# Substitutions in a minibinder against a Methanomicrobiaceae HD domain-containing protein

A cysteine sits amid the helical surface we are working with on this HD domain-containing protein from Methanomicrobiaceae. Around it are methionines and leucines, a glutamine, and several charged side chains.

Target sequence: MREQDCIDLLRRAGCSEGVIAHCRAVRDLALTYATDPLVDRDLVEAGALLHDIGRGVTHDIHHAEVGAEMCRSFGLDEAIVAIVERHIGAGLTADECSLLNLTPRDCMPRRLEEKIVAHADNLVKGTRVITMEGRMLHAVALPRRQRKRICRLGQEMELFR

Starting minibinder: MTFEQVKRVGDEFLELFNKLADEPAKKDPKLADEIRKDGYGAYYSNLYSYYRFSKDEEFRKGLKEAIEKLKEFADEEKKKELEELYKEL

Modelled complex:
Amino acid sequence: MREQDCIDLLRRAGCSEGVIAHCRAVRDLALTYATDPLVDRDLVEAGALLHDIGRGVTHDIHHAEVGAEMCRSFGLDEAIVAIVERHIGAGLTADECSLLNLTPRDCMPRRLEEKIVAHADNLVKGTRVITMEGRMLHAVALPRRQRKRICRLGQEMELFR
Amino acid sequence: MTFEQVKRVGDEFLELFNKLADEPAKKDPKLADEIRKDGYGAYYSNLYSYYRFSKDEEFRKGLKEAIEKLKEFADEEKKKELEELYKEL
């Protein structure tokens, strides 16, 4: 998919210009981690641009699940759908999804492209890139298991930049 | 990825976690210990992901060192678990 196609889908989904600007900032950062020759850079770019498409409908934690369903309804590649579905923090287990009133499905990033987008999203607040220190300061309030996963994802991803 | 690369990034994140523990946790030493333990836990898990395939001696040594650090924050039950992990390396 080309960037303009992704932006057109975000607008059709009802995403604000603020959400679109955020998705562009996440895409720009995500591509800096896409250094391994086996990484699909086009998938990283499309996945990053579309990761918040569900914010056209809702701004709560359901936006990942809603966004994944929107991407399916648009007939997008399941690889893009997986990036969108699995981008919250460093992923959510099926049990964590159940506790949050989401579909009890494993939403842990698995592919390198999925991990790249999730990590880049963790380091963008609005349109501003923040440090890992800044991210972990906000993560202190999270459940311990989620905080640990965000840290481990960061350690893994920073090897690629 | 070489051990030196993985260790360099891991050490940077450990330093970050120690900084995070120093200020917000002055009023709550238990939280400070939890934050430091989380740092070493993530460090161990990252090293192990490379060790499990390579069986490289440098990674094995790093894992053993990480276990010794984790034991500093552990109760008696957790210390026994960590000692078993150590023996399996």
């Amino acid at each position: 998919m080309r960037e303009q196609d992704c932006i057109d889908l975000l607008r059709r989904a009802g995403c604000s210009e603020g959400v679109i600007a955020h998705c562009r900032a996440v895409r720009d950062l995500a591509l800096t981690y896409a250094t391994d020759p086996l990484v699909d850079r086009d998938l990283v770019e499309a996945g990053a641009l579309l990761h918040d498409i569900g914010r056209g409908v809702t701004h709560d934690i359901h936006h990942a699940e809603v966004g994944a369903e929107m991407c399916r309804s648009f007939g997008l590649d399941e690889a893009i759908v997986a990036i969108v579905e699995r981008h919250i923090g460093a992923g959510l287990t099926a049990d964590e999804c159940s506790l949050l009133n989401l579909t009890p499905r494993d939403c842990m990033p698995r592919r390198l492209e999925e991990k790249i987008v999730a990590h880049a999203d963790n380091l963008v607040k609005g349109t501003r890139v923040i440090t890992m220190e800044g991210r972990m300061l906000h993560a202190v309030a999270l459940p311990r298991r989620q905080r640990k996963r965000i840290c481990r994802l960061g350690q893994e991803m920073e090897l690629f930049r | 990825m070489t051990f030196e690369q993985v260790k360099r990034v891991g050490d940077e994140f450990l330093e970050l976690f120690n900084k995070l523990a120093d200020e917000p946790a002055k009023k709550d030493p238990k939280l400070a210990d939890e934050i430091r333990k989380d740092g070493y836990g993530a460090y161990y898990s990252n090293l192990y992901s490379y060790y499990r395939f390579s069986k490289d001696e440098e990674f094995r040594k790093g894992l053993k060192e990480a276990i010794e650090k984790l034991k500093e924050f552990a109760d008696e039950e957790k210390k026994k678990e960590l000692e078993e992990l150590y023996k399996e390396l």

All structures and binding effects here are computed, not measured. Each step is compared with the parent, meaning the best design up to that point.

In the starting model, the binder's first helix lays Phe13, Leu16, Phe17 and Leu20 across the region around target Met132, Met136 and Cys151. Its second helix presents Glu34 and Asp38 to target Arg144 and Arg147.

## Step 1: F13Y/Y50L

If we introduce F13Y/Y50L, what we see is looser predicted binding, so the parent stays. Binder Phe13 normally rests against target Met132, Gly154, Gln155 and Glu158, while Tyr50 on the second helix covers target Leu159. The variant cannot be placed reliably. Burying a new hydroxyl may be costly, or leucine may lack tyrosine's reach, but this pair cannot separate those effects.

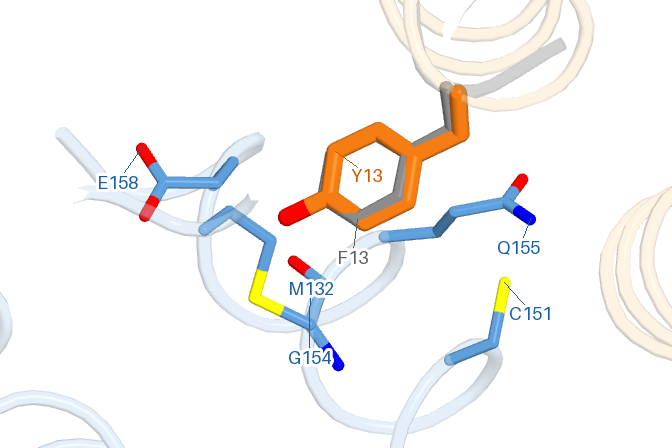
F13Y is shown with the old side chain in gray, the new one in orange, and target Met132, Cys151, Gly154, Gln155 and Glu158 in blue. Throughout, dashed lines are the polar contacts of just the one model drawn; only those that persist from model to model count as bonds in the text.

## Step 2: E34K

For the E34K variant, the interface is predicted to bind worse, and we keep the parent. Binder Glu34 forms a salt bridge with target Arg147 and leans on Arg144. The lysine's position is uncertain, but a positive charge facing these arginines plausibly turns attraction into repulsion.

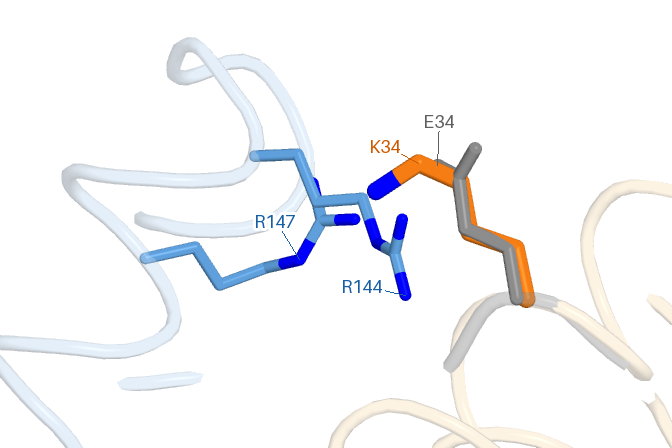
E34K is overlaid on the parent's pose beside target Arg144 and Arg147.

## Step 3: F17L/Y43D

Now, when it comes to F17L/Y43D, modelled binding gets worse, and neither substitution is kept. Binder Phe17 lies against target Met136 and Cys151, whereas binder Tyr43 only grazes target Gln155. No dependable model of the variant complex emerges. Both aromatic rings go and a charge arrives, so either position could be responsible.

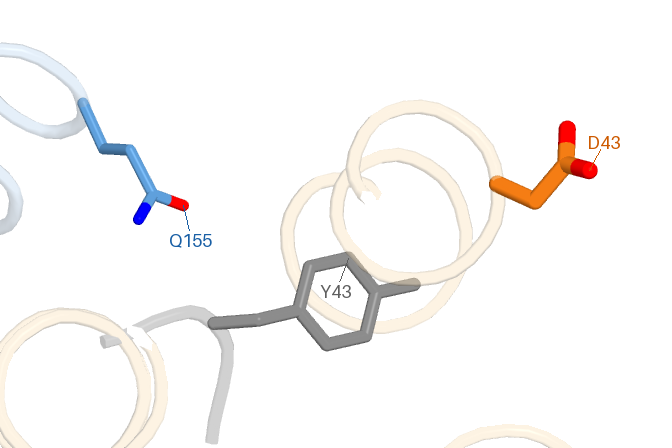
Y43D is overlaid on the parent's pose beside target Gln155.

## Step 4: F13V

If we introduce F13V alone, we can expect looser binding, so the parent stands. The variant's placement is unresolved. Valine is short and less comfortable in a helix, and it probably cannot span target Met132, Gly154 and Gln155 as the ring does.

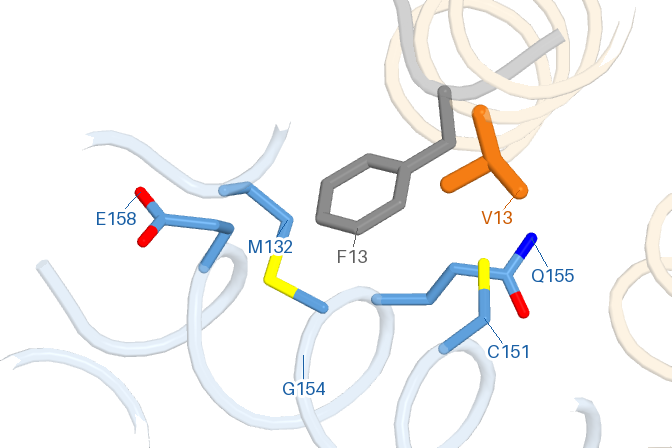
F13V is shown among target Met132, Cys151, Gly154, Gln155 and Glu158.

## Step 5: F13Y/F17L

For the F13Y/F17L variant, the computed interface binds worse, and the starting design remains the parent. These binder phenylalanines lie one turn apart and together cover target Met132, Met136 and Cys151. Making one more polar and the other smaller could disturb that shared surface, though there is no trustworthy pose to check.

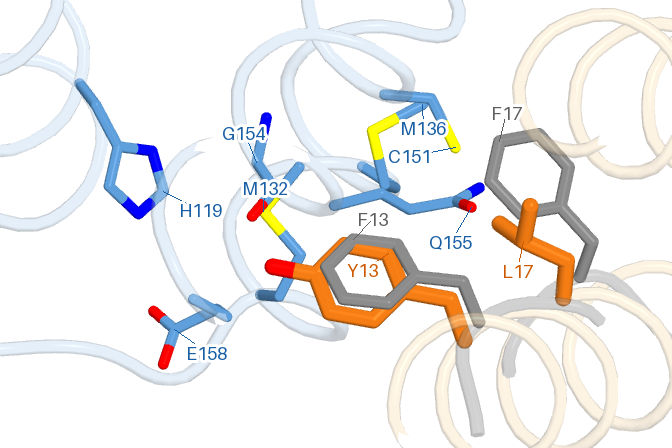
F13Y/F17L is shown with target residues including Met132, Met136, Cys151 and Gln155.

## Step 6: Q5K/L16P

When it comes to Q5K/L16P, predicted binding gets far better, and this becomes the parent. Binder Gln5 hardly reaches target Leu159, but Lys5 lies against it and hydrogen bonds to its backbone. That suits a long side chain with a donor at its tip.

Binder Leu16 contacts target Met132, Glu133 and Met136, while Pro16 keeps only Glu133. Binder Phe17 now also reaches target Met132 and Glu133, and binder Leu31 meets target Leu137. Some contacts go, including binder Met1 with target Phe160. Proline usually strains a helix, but here it may let the helix settle differently. Neither substitution is tested alone, so the credit belongs to the pair.

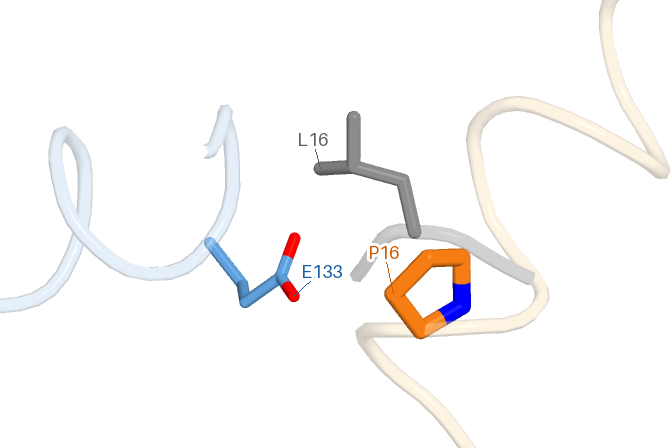
L16P is shown beside target Glu133, with the old binder overlaid on the new pose.

## Step 7: F13I

If we introduce F13I, the prediction is looser binding, so Phe13 stays. Binder Ile13 still touches target Met132 and Gln155, but exchanges Gly154 for Glu158. Binder Leu31 and Ile35 also lose contact with target Leu137. Glycine leaves a shallow patch on a helix, which a flat ring probably covers better than a branched chain.

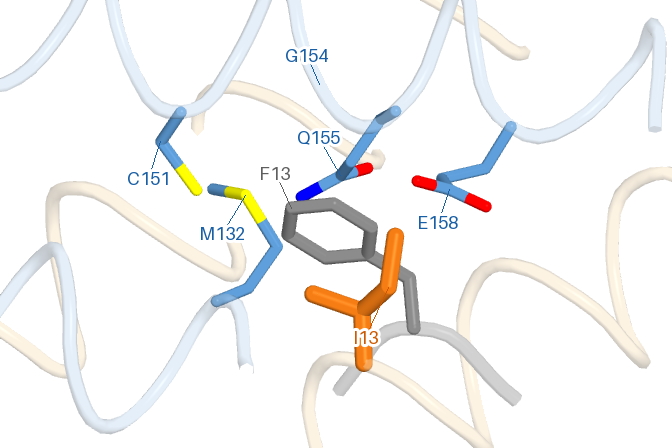
F13I is shown among target Met132, Cys151, Gly154, Gln155 and Glu158.

## Step 8: V9E/A42S

For the V9E/A42S variant, the interface is expected to bind far worse, and both substitutions are dropped. Binder Val9 sits against target Glu158 and Leu159, and binder Ala42 against target Cys151 and Arg152. Without a settled pose we can only infer the cause: a new acid may repel target Glu158, and serine may bury an unsatisfied hydroxyl by the cysteine.

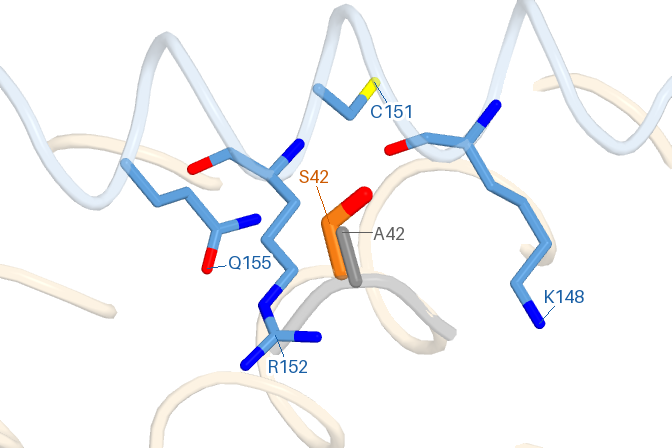
A42S is overlaid on the parent's pose near target Lys148, Cys151, Arg152 and Gln155.

## Step 9: F17L

Now, with F17L on its own, computed binding gets far worse, and the parent is unchanged. Here binder Phe17 spans target Met132, Glu133, Met136 and Cys151. The leucine variant has no reliable placement, but this parent apparently depends on the ring's broad coverage.

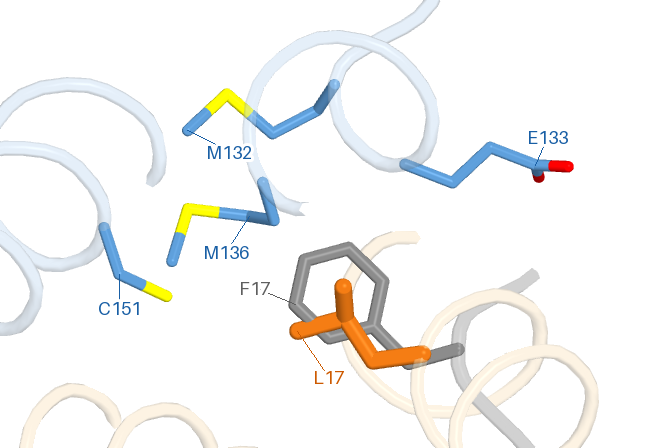
F17L is shown against target Met132, Glu133, Met136 and Cys151.

## Step 10: P24I

If we introduce P24I, what we see is much tighter predicted binding, and it joins Q5K/L16P in the parent. Binder Pro24 makes no consistent target contact, and Ile24 merely brushes target Leu137, so direct contact hardly explains the gain.

Replacing proline restores a backbone hydrogen bond donor, which may steady the first helix. Elsewhere, binder Tyr43 gains contact with target Gln155, and binder Tyr50 with target Leu159. Not every shift looks helpful: binder Gly39 loses its backbone hydrogen bond to target Gln155, and binder Lys78 approaches the similarly charged target Lys148.

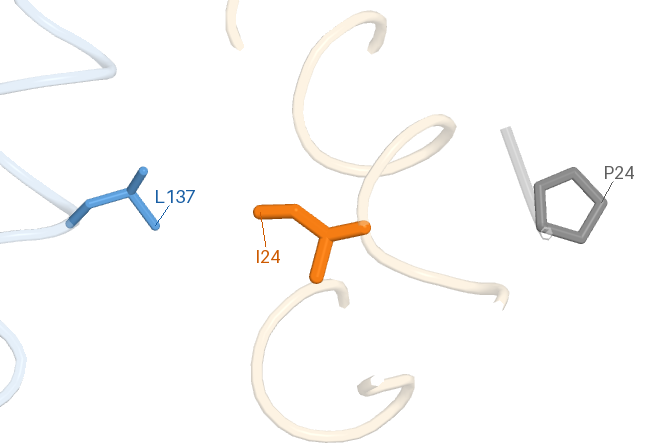
P24I is shown near target Leu137, with the old binder overlaid on the new pose.

## Step 11: F17L/N46K

For the F17L/N46K variant, the modelled interface binds far worse, so we keep the parent. Binder Phe17 covers the same patch as before, and binder Asn46 lies against target Gln155 and Glu156. A lysine near that glutamate sounds attractive, but the complex is too uncertain to show any pairing. The lost ring, the longer charged side chain, or both could account for the drop.

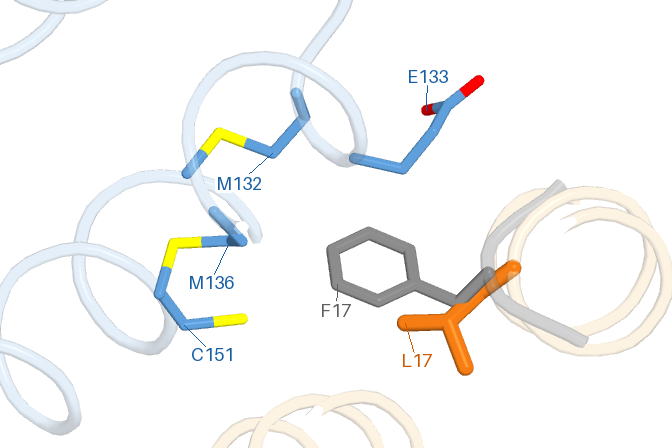
F17L is overlaid on the parent's pose against target Met132, Glu133, Met136 and Cys151.

## Step 12: S45M

When it comes to S45M, predicted binding stays about where it was, and the parent retains serine. Either side chain at this second-helix position touches target Arg152. Methionine finds no new partner, suggesting that extra hydrophobic bulk has little to offer here.

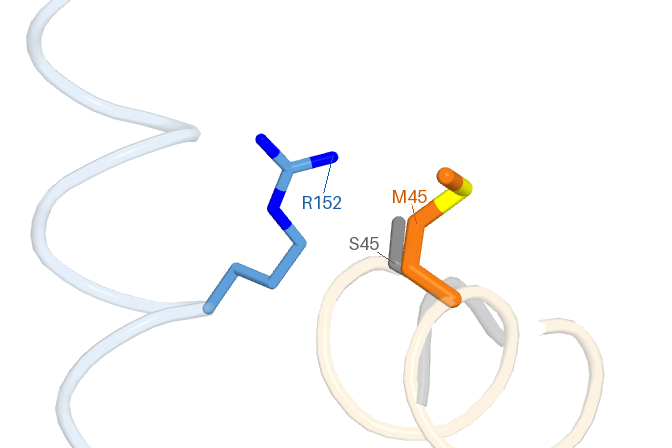
S45M is shown beside target Arg152.

## Step 13: F17L/S45N

If we introduce F17L/S45N, we can expect tighter binding, and both substitutions enter the parent. Binder Leu17 keeps target Glu133 and Met136 but gives up Met132 and Cys151. Binder Asn45 touches target Arg152, as serine does.

Farther away, binder Gly39 regains its hydrogen bond to target Gln155, and binder Val6 and Asp38 meet target Leu159 and Lys148, respectively. Binder Leu31 and Ile35 let go of target Leu137.

The local contacts do not explain why F17L fares differently this time. A small repositioning of the binder may make the ring dispensable. S45N is never tested alone, nor is F17L on a parent carrying Ile24, so we cannot tell whether leucine helps or is merely tolerated.

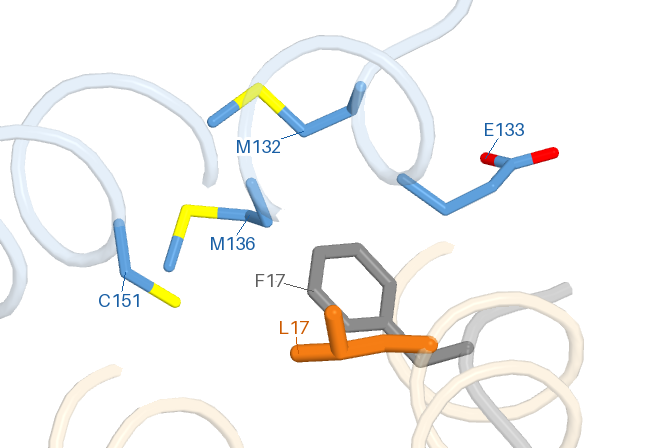
F17L is shown with target Met132, Glu133, Met136 and Cys151.

## Step 14: G10A/F13D

For the G10A/F13D variant, the interface is predicted to bind far worse, and the parent stays. Binder Gly10 only skims target Gln155, while binder Phe13 now covers target Met132, Cys151, Gly154 and Gln155. The variant yields no convincing arrangement. A short, charged aspartate on that largely nonpolar patch is the likelier culprit, although alanine's added methyl may contribute.

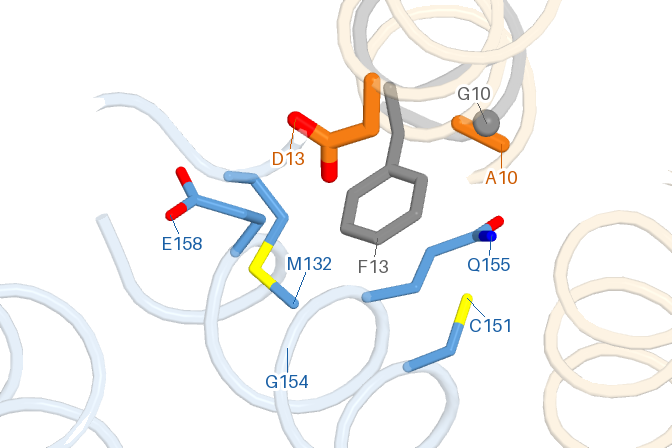
G10A/F13D is overlaid on the parent's pose among target Met132, Cys151, Gly154, Gln155 and Glu158.

## Step 15: F13T/D38Q

Now, when it comes to F13T/D38Q, computed binding gets worse, and neither is carried forward. Of the ring's partners, binder Thr13 retains only target Gln155. Binder Asp38 forms a salt bridge with target Arg147 and touches Lys148 and Cys151. Its replacement, Gln38, hydrogen bonds to target Arg147 and the Arg144 backbone and keeps Lys148, but leaves the cysteine. Those neutral bonds probably cannot offset losing both the charge pairing and the aromatic packing.

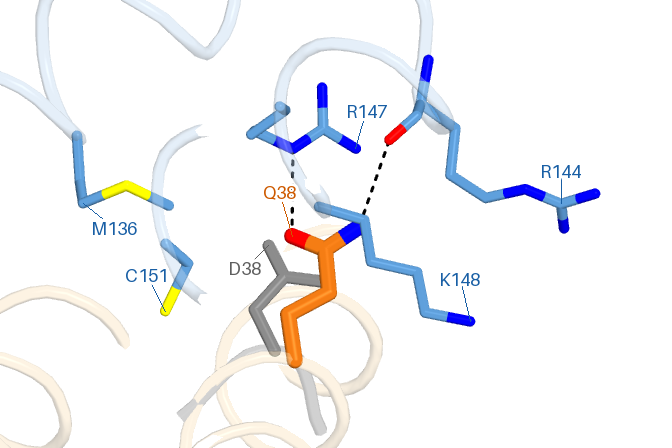
D38Q is shown with target Met136, Arg144, Arg147, Lys148 and Cys151.

## Q5K/L16P/F17L/P24I/S45N and what the target wants

The best design overall carries Q5K/L16P/F17L/P24I/S45N. It is predicted to bind far better than the start, and its interface is modelled with confidence.

Final sequence: MTFEKVKRVGDEFLEPLNKLADEIAKKDPKLADEIRKDGYGAYYNNLYSYYRFSKDEEFRKGLKEAIEKLKEFADEEKKKELEELYKEL

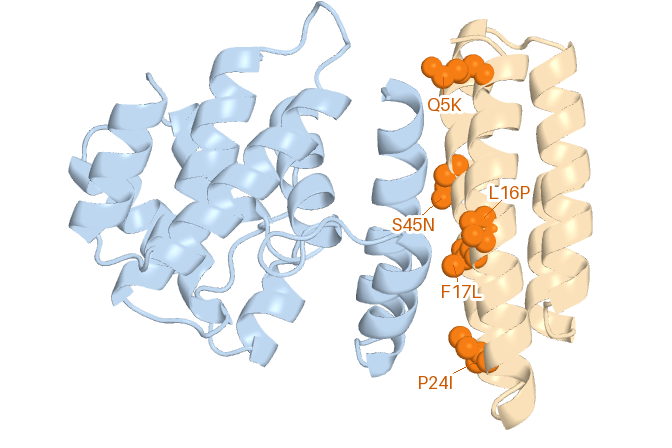
The whole final complex has the target in pale blue and the binder in pale orange, with side chains that differ from the start as orange spheres.

The predictions most consistently favor phenylalanine at binder position 13, over target Met132, Cys151, Gly154 and Gln155. Every variant replacing it fares worse, including the single valine and isoleucine substitutions. They also favor acids at binder positions 34 and 38 facing target Arg147, though only position 34 is tested alone.

Around target Leu159, the favored design supplies packing from binder Val6, Val9 and Tyr50, plus a hydrogen bond from Lys5, which is supported only together with Pro16. It keeps a small nonpolar Ala42 against target Cys151, and isoleucine is preferred to proline at binder position 24. Binder position 17 offers a hydrophobic side chain to target Met136, with leucine coming out ahead only alongside Asn45 in the Ile24 background.

The predictions argue against shrinking binder Phe13, reversing the charge of Glu34, making Val9 and Ala42 polar together, or assuming that F17L will behave alike in every parent.